# Tuning a nanobody against ribose 5-phosphate isomerase B

The target is bacterial ribose 5-phosphate isomerase B.

Target sequence: MRYRIAIGADHGGFELKEELKGFLREMGHQVQDLGTQGEESVHYPGFAVLVARQICQGEADRGILICGTGIGMSIVANRFPGVRAALCHDLYTAIMSRKHNDANCLVLGGRVLGKGLAKEMVRVWLETSFEGGRHELRLAQIRELEKQIPDQGGGC

Starting nanobody, numbered sequentially along the chain: QVQLQESGGGLVQAGGSLRVSCAASGRTSGLKVMAWFRQAPGKEREFLAAMNVNGAADYGDSVRGRFTISRDYAKNSVDLQLDGLRPEDTAVYYCAAVDKYPWEFTVESFDYWGQGTQVTVSS

Predicted complex (target, then binder):
């Protein structure tokens, strides 16, 4: 399956972003690198917004976000309706984020993960299908909650 | 409208270096990506390098490691440093730009084009 993948990182995730960009293209995916350049300290929220918007607007099939720990990237990305960002630390969480949660954005900690593990996580995450069934019902509940939050702009 | 003007082309001996520059003018605030292509006589336009507004750079396979794209923020321009030049690098070098983030760097991905600058590499 060939995906359109938007990727972004702050300076703490820059090295891993460049490594994964090459890896994803070798697998045959289309990759849109939304930043950063990596030579200067930058604020991670802007890159999370850029990737999340590509997903929310239907331009990207998947997103990958990387900062030092991944925590901030996941917080920002999950503010966007229809974005399901999963911060993963191992192969099991990467697999289950797909099977059970239909995650469309993988979030990684560039100071937490070695390149080898991160590549394997990306591979299995892109190859693992959503299981549907009761998990689809739970996703429907999340979508309903998104409509009910009074201060939501809802905009991508 | 956006207008692109290349400069810095010329004649250089094999093994030499050259720097080409692309200045953007007009309604440039919406541009997301600026790129370099080249076209040798009788050949199709070939992608060389791209840089987006966030500083991310991408390179074509034929020039990876030899050419370097950079931005000059003061001039609102994008430069391409051409190192290790060979006679087969002889071509017209074109600047291109687009107001969105493309998924692939093809001629069709870019809306704005410069007139080109000639680079000639002699043996």
């Amino acid at each position: 399956m060939r995906y359109r993948i938007a990727i972004g990182a702050d300076h703490g995730g820059f090295e891993l972003k460049e490594e994964l960009k090459g890896f994803l293209r070798e697998m045959g995916h289309q990759v849109q690198d939304l930043g950063t350049q990596g030579e200067e300290s930058v604020h991670y929220p802007g890159f999370a917004v850029l990737v999340a918007r590509q997903i929310c607007q239907g331009e990207a099939d998947r997103g990958i976000l990387i900062c030092g720990t991944g925590i901030g990237m996941s917080i920002v990305a999950n503010r966007f309706p229809g974005v399901r960002a999963a911060l993963c630390h191992d192969l099991y969480t990467a697999i289950m984020s797909r099977k059970h949660n239909d995650a469309n954005c993988l979030v990684l900690g560039g100071r937490v993960l070695g390149k080898g593990l991160a590549k394997e996580m990306v591979r299995v995450w892109l190859e693992t299908s959503f299981e549907g069934g009761r998990h689809e019902l739970r996703l429907a509940q999340i979508r309903e909650l998104e409509k009910q939050i009074p201060d939501q702009g809802g905009g991508c | 409208q956006v207008q692109l003007q290349e400069s810095g082309g010329g004649l250089v001996q094999a093994g030499g270096s050259l720097r080409v520059s692309c200045a953007a003018s007009g309604r440039t605030s919406g541009l997301k990506v600026m790129a370099w292509f080249r076209q040798a006589p009788g050949k199709e336009r070939e992608f060389l390098a791209a840089m987006n507004v966030n500083g991310a750079a991408d390179y074509g396979d034929s020039v990876r490691g030899r050419f370097t794209i950079s931005r000059d923020y003061a001039k609102n321009s994008v430069d391409l440093q051409l190192d290790g030049l060979r006679p087969e690098d002889t071509a017209v070098y074109y600047c291109a730009a687009v107001d969105k983030y493309p998924w692939e760097f093809t001629v069709e991905s870019f809306d704005y084009w410069g007139q080109g600058t000639q680079v000639t590499v002699s043996s």

All structures and binding outcomes here are computed predictions, and none has been measured.

## Trial 1

Q: The binder's Phe105, in CDR3, has no steady contact with the target. Does tyrosine in place of Phe105 make it bind better?

A: No, predicted binding stays about the same. The tyrosine only grazes the target's Arg25, so its hydroxyl probably has little to offer. Phe105 stays.

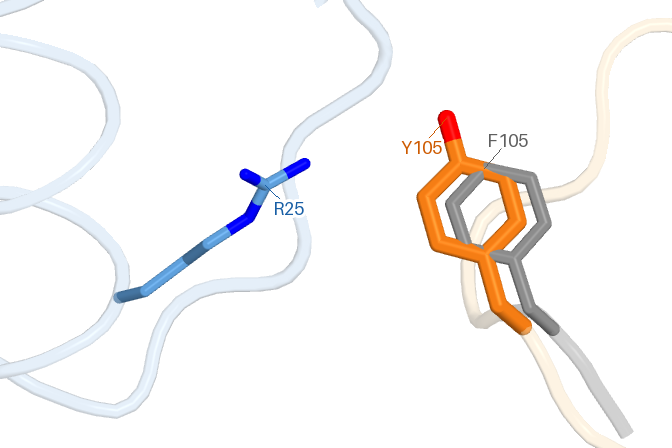
Tyrosine in place of Phe105 near the target's Arg25, with the old side chain gray, the new one orange and target residues blue. Throughout, dashed lines are the polar contacts of just the one model drawn; some don't hold up in repeat predictions, and the text doesn't count them.

## Trial 2

Q: In CDR2, the binder's Asn52 hydrogen-bonds to the backbone of the target's Asp33. Is tyrosine in place of Asn52 a gain-of-affinity mutation?

A: No, it sharply reduces predicted affinity. The variant cannot be placed reliably on the target, so its contacts are unknown. A bulky ring may not fit where the small amide sat. Asn52 stays.

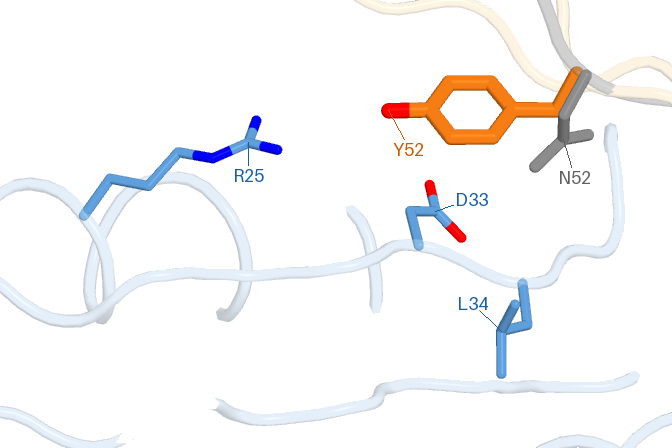
Tyrosine in place of Asn52, laid onto the earlier design's pose beside the target's Arg25, Asp33 and Leu34.

## Trial 3

Q: The binder's Val33, in CDR1, makes no lasting target contact. Is glutamate in place of Val33 an upgrade or a downgrade?

A: A predicted upgrade. The glutamate makes no lasting contact either, so the contacts don't explain the gain. Glu33 joins the baseline, the best design so far.

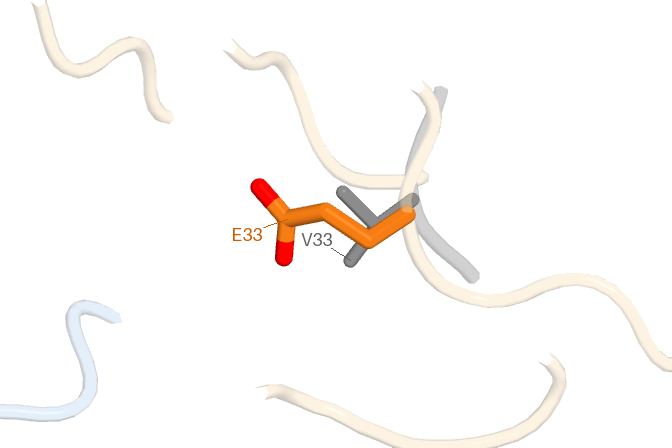
Glutamate in place of Val33, with no target residue close enough to draw.

## Trial 4

Q: The binder's Trp103, in CDR3, lies against the target's Arg4, Ile5, Gln30, Val31, Gln32 and Ala60. What happens with tyrosine in place of Trp103?

A: Binding is predicted to deteriorate. Tyrosine keeps most of those neighbors and hydrogen-bonds to the backbone of the target's Glu59, but loses Ala60. The smaller ring probably covers this patch less completely. Trp103 stays.

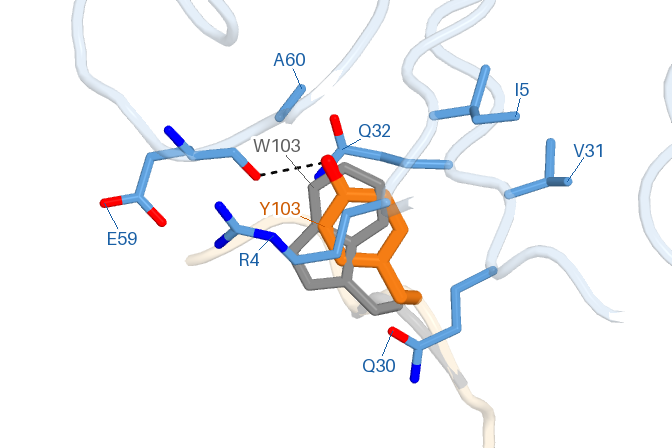
Tyrosine in place of Trp103 among the target's Arg4, Ile5, Gln30, Val31, Gln32, Glu59 and Ala60.

## Trial 5

Q: How is binding affected by histidine in place of Trp103, the binder's ring on that same patch of strands and loop?

A: Very negatively, by prediction, and no trustworthy bound arrangement emerges. Histidine is smaller and more polar than tyrosine, which suggests the site needs a broad, mostly nonpolar face. The baseline holds.

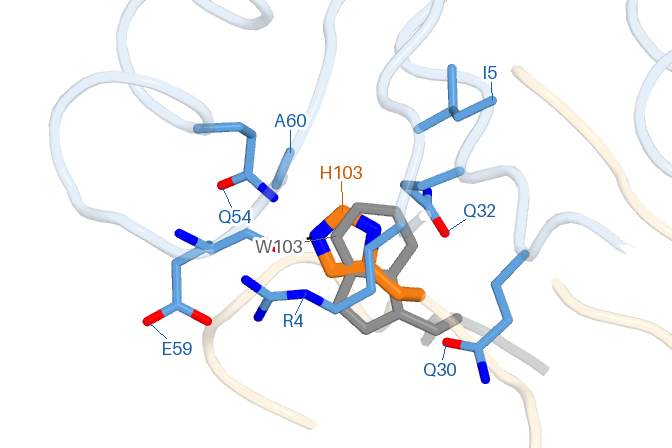
Histidine in place of Trp103, with the target's Arg4, Ile5, Gln30, Gln32, Gln54, Glu59 and Ala60.

## Trial 6

Q: The binder's Tyr101, in CDR3, rests on the target's Gln32 and Leu34, and its backbone hydrogen-bonds to Gln32. Could histidine in place of Tyr101 improve affinity?

A: No, predicted affinity drops. The same contacts remain, so they don't explain the loss, though a smaller, more polar ring may be a poorer partner for leucine. Tyr101 stays.

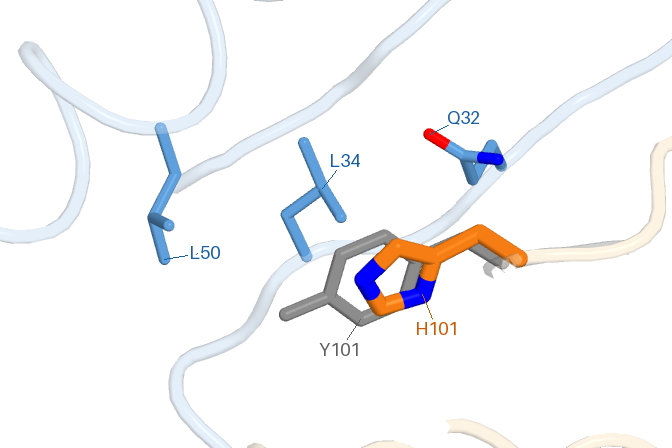
Histidine in place of Tyr101 near the target's Gln32, Leu34 and Leu50.

## Trial 7

Q: The binder's Asn54, in CDR2, touches the target's Leu34 and hydrogen-bonds to its backbone. Does threonine in place of Asn54 make it bind better?

A: Yes, predicted binding goes up. Threonine keeps both interactions and adds a hydrogen bond to the backbone of the target's Gly35. Its hydroxyl and methyl likely suit a loop offering both backbone partners and a greasy side chain. Thr54 enters the baseline.

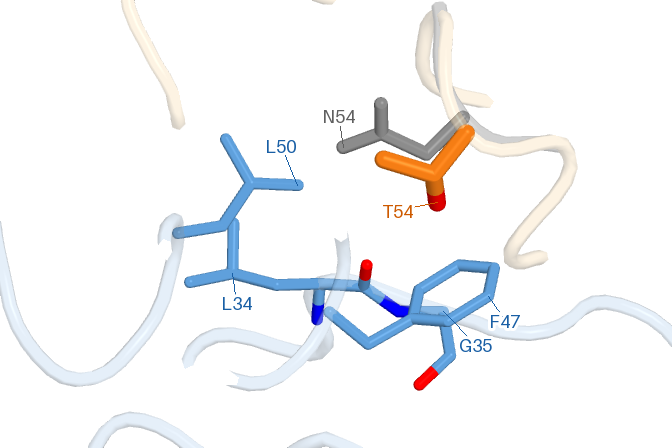
Threonine in place of Asn54 near the target's Leu34, Gly35, Phe47 and Leu50.

## Trial 8

Q: Is phenylalanine in place of Tyr101, the binder's ring against the target's Gln32 and Leu34, a gain-of-affinity mutation?

A: No, predicted affinity is essentially unchanged. Phenylalanine preserves those contacts and the backbone hydrogen bond, and also reaches the target's Leu50. The hydroxyl seems dispensable, but the baseline keeps Tyr101.

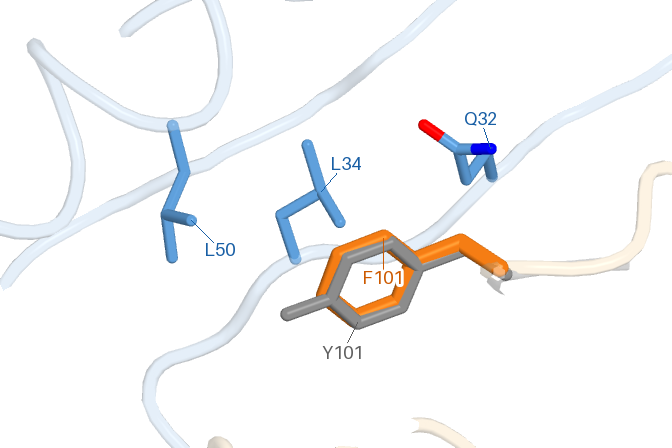
Phenylalanine in place of Tyr101 near the target's Gln32, Leu34 and Leu50.

## Trial 9

Q: The binder's Ala56, in CDR2, touches the target's Asp33, while Trp103 covers its usual patch, now including Ala6. Is lysine in place of Ala56, together with tyrosine in place of Trp103, an upgrade or a downgrade?

A: A large predicted downgrade. Lys56 forms a salt bridge with the target's Asp33 and touches Gln37, but sits near the like-charged Lys21. Tyr103 hydrogen-bonds to the target's Gln32 and Glu59 backbone while losing Ala6 and Ala60.

Elsewhere, the binder's Ala57 trades its backbone hydrogen bond with Lys21 for one with Gln37, its Asp58 loses a salt bridge to Lys21, and its Thr54 lets go of Gly35. Tyr103 was already unfavorable alone; charge repulsion may add to that, though the lysine is not tested separately. Neither is kept.

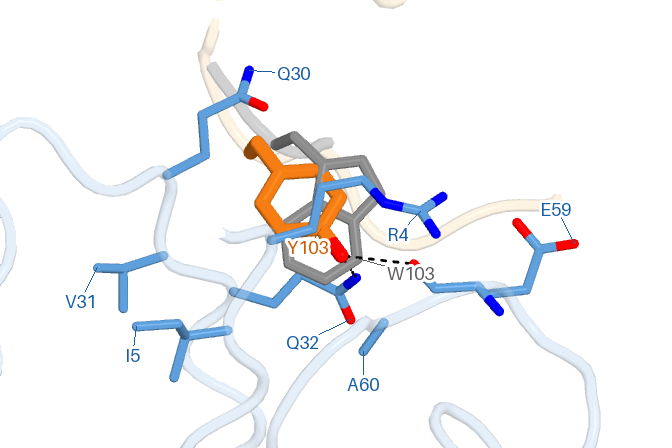
Tyrosine in place of Trp103 in the double mutant, among the target's Arg4, Ile5, Gln30, Val31, Gln32, Glu59 and Ala60.

## Trial 10

Q: What happens with isoleucine in place of Trp103, the binder's link to the target's strands and Ala60?

A: Predicted binding deteriorates badly. Isoleucine reaches only the target's Arg4, Gln30 and Gln32, although the binder's Tyr101 picks up Leu50. Being hydrophobic is apparently not enough without tryptophan's size and flat shape. Trp103 stays.

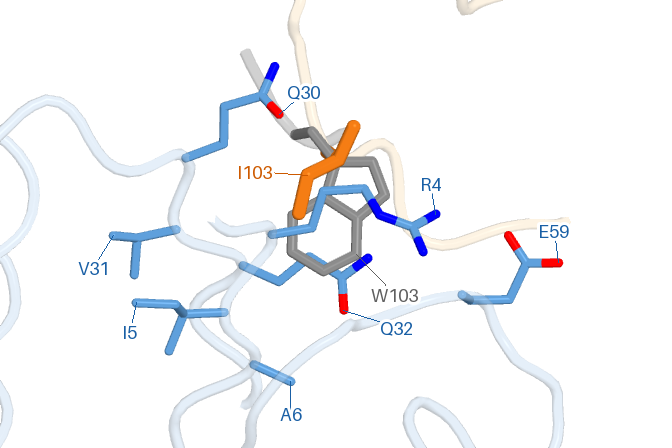
Isoleucine in place of Trp103, with the target's Arg4, Ile5, Ala6, Gln30, Val31, Gln32 and Glu59.

## Trial 11

Q: The binder's Ala56 touches the target's Asp33, and its Tyr101 meets Gln32 and Leu34. How is binding affected by isoleucine in place of Ala56 plus phenylalanine in place of Tyr101?

A: Positively, in the prediction. Ile56 spreads across the target's Asp33, Gly35 and Gln37, and Phe101 adds Leu50. The binder's Thr54 now meets Phe47, its Lys100 forms a salt bridge with Glu59, and its Trp103 hydrogen-bonds to the Glu59 backbone. The Thr54 bond to Gly35 disappears, as do the links from the binder's Ala57 and Asp58 to Lys21.

Phe101 alone was neutral, which points toward better packing by Ile56, though the two may cooperate. Both enter the baseline.

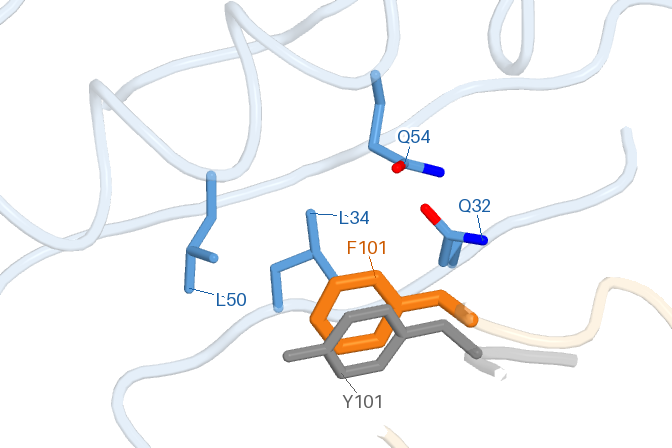
Phenylalanine in place of Tyr101 in the double mutant, near the target's Gln32, Leu34, Leu50 and Gln54.

## Trial 12

Q: The binder's Ile56 lies along the target's Asp33, Gly35 and Gln37. Could serine in place of Ile56 improve affinity?

A: No, predicted affinity drops steeply. Serine hydrogen-bonds to Asp33 but gives up Gly35 and Gln37. The binder's Asp58 gains a salt bridge to the target's Arg25, while Thr54 loses Phe47 and its bond to the Leu34 backbone. Nonpolar bulk here probably helps seat CDR2. Ile56 stays.

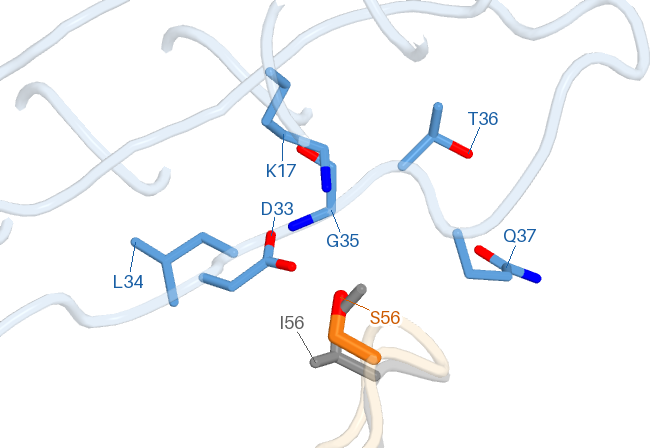
Serine in place of Ile56 near the target's Lys17 and the stretch from Asp33 to Gln37.

## Trial 13

Q: Does valine in place of Ile56, against that same target stretch, make the nanobody bind better?

A: No, predicted binding stays about the same. Valine misses the target's Gly35 but keeps Asp33 and Gln37, so a shorter branched, nonpolar side chain seems sufficient. The baseline keeps Ile56.

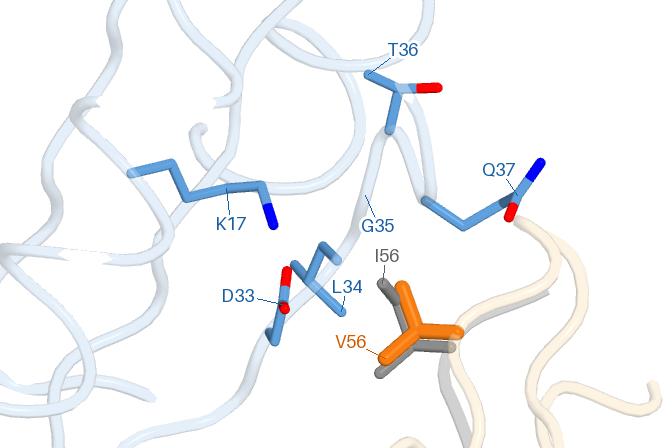
Valine in place of Ile56 near the target's Lys17 and the stretch from Asp33 to Gln37.

## Trial 14

Q: The binder's Phe101 contacts the target's Gln32, Leu34 and Leu50. Is glutamine in place of Phe101 a gain-of-affinity mutation?

A: No, it reduces predicted affinity. Glutamine retains Leu34 and Gln32, backbone hydrogen bond included, but loses Leu50. Since tyrosine did about as well as phenylalanine without that contact, the likelier cause is losing a large, mostly nonpolar ring. Phe101 stays.

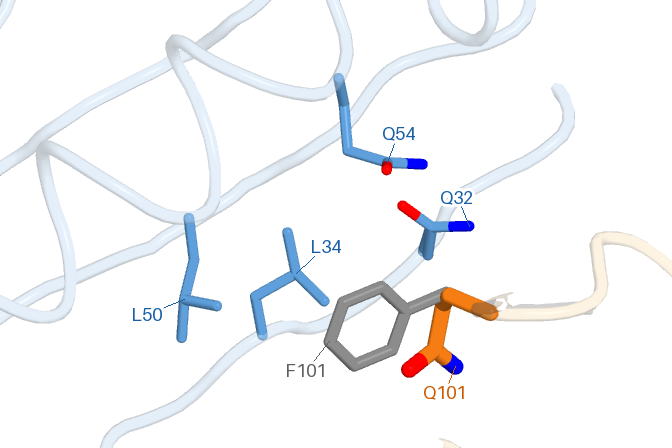
Glutamine in place of Phe101 near the target's Gln32, Leu34, Leu50 and Gln54.

## Trial 15

Q: The binder's Asn52 still hydrogen-bonds to the backbone of the target's Asp33. Is threonine in place of Asn52 an upgrade or a downgrade?

A: A predicted downgrade. Threonine merely brushes Asp33 and the hydrogen bond is gone, probably because its hydroxyl lacks the amide's reach. Asn52 stays.

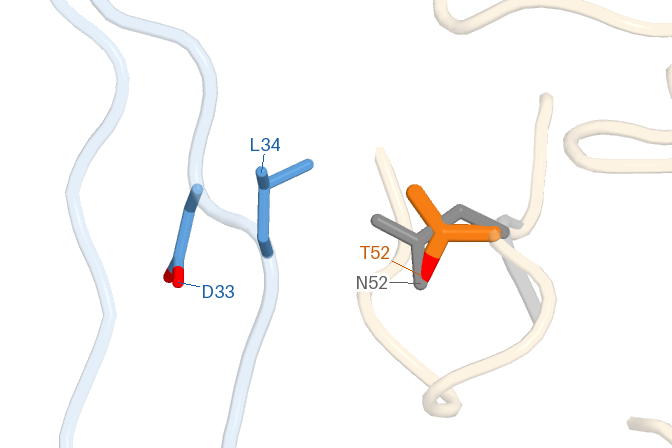
Threonine in place of Asn52 beside the target's Asp33 and Leu34.

## Trial 16

Q: In CDR3, the binder's Lys100 forms a salt bridge with the target's Glu59. What happens with arginine in place of Lys100?

A: Predicted binding stays roughly level. Arginine holds no steady target contact, which suggests the salt bridge contributes little. Lys100 stays.

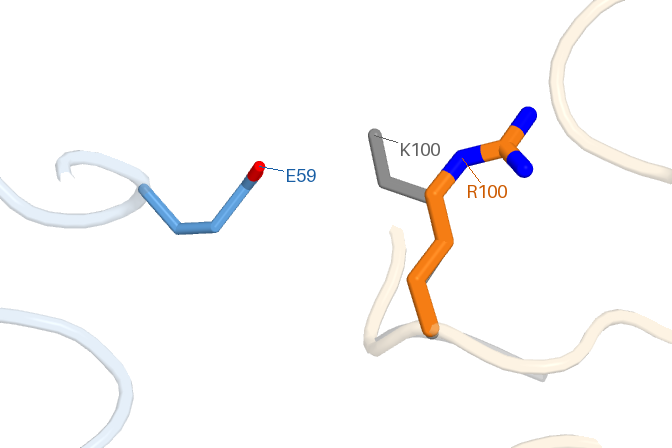
Arginine in place of Lys100 near the target's Glu59.

## What this target wants from a binder

The best design is the baseline from trial 11, carrying Glu33, Thr54, Ile56 and Phe101. Its modelled interface is confident, and it is predicted to bind far better than the starting nanobody.

Final sequence: QVQLQESGGGLVQAGGSLRVSCAASGRTSGLKEMAWFRQAPGKEREFLAAMNVTGIADYGDSVRGRFTISRDYAKNSVDLQLDGLRPEDTAVYYCAAVDKFPWEFTVESFDYWGQGTQVTVSS

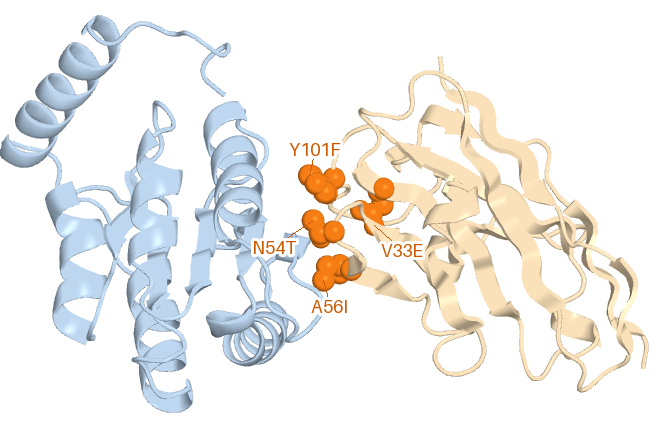
The final complex, with the target pale blue, the binder pale orange and the side chains that differ from the start as orange spheres.

In CDR3, the predictions favor tryptophan at 103, spread over the target's strands and its Glu59–Ala60 loop. At 101 they favor phenylalanine or tyrosine against the target's Gln32 and Leu34.

In CDR2, they favor asparagine at 52 and threonine at 54, each hydrogen-bonding to target backbone, and a branched nonpolar residue, isoleucine or valine, at 56. Glutamate at binder position 33 is also favored, for no visible reason, while the conservative mutations at 100 and 105 make little difference.

The predictions argue against shrinking Trp103, replacing Asn52 with tyrosine or threonine, putting histidine or glutamine at 101, and putting serine, or possibly lysine, at 56. Several weaker designs gain a hydrogen bond or salt bridge, so on this surface a new polar contact seems a poor trade for lost packing.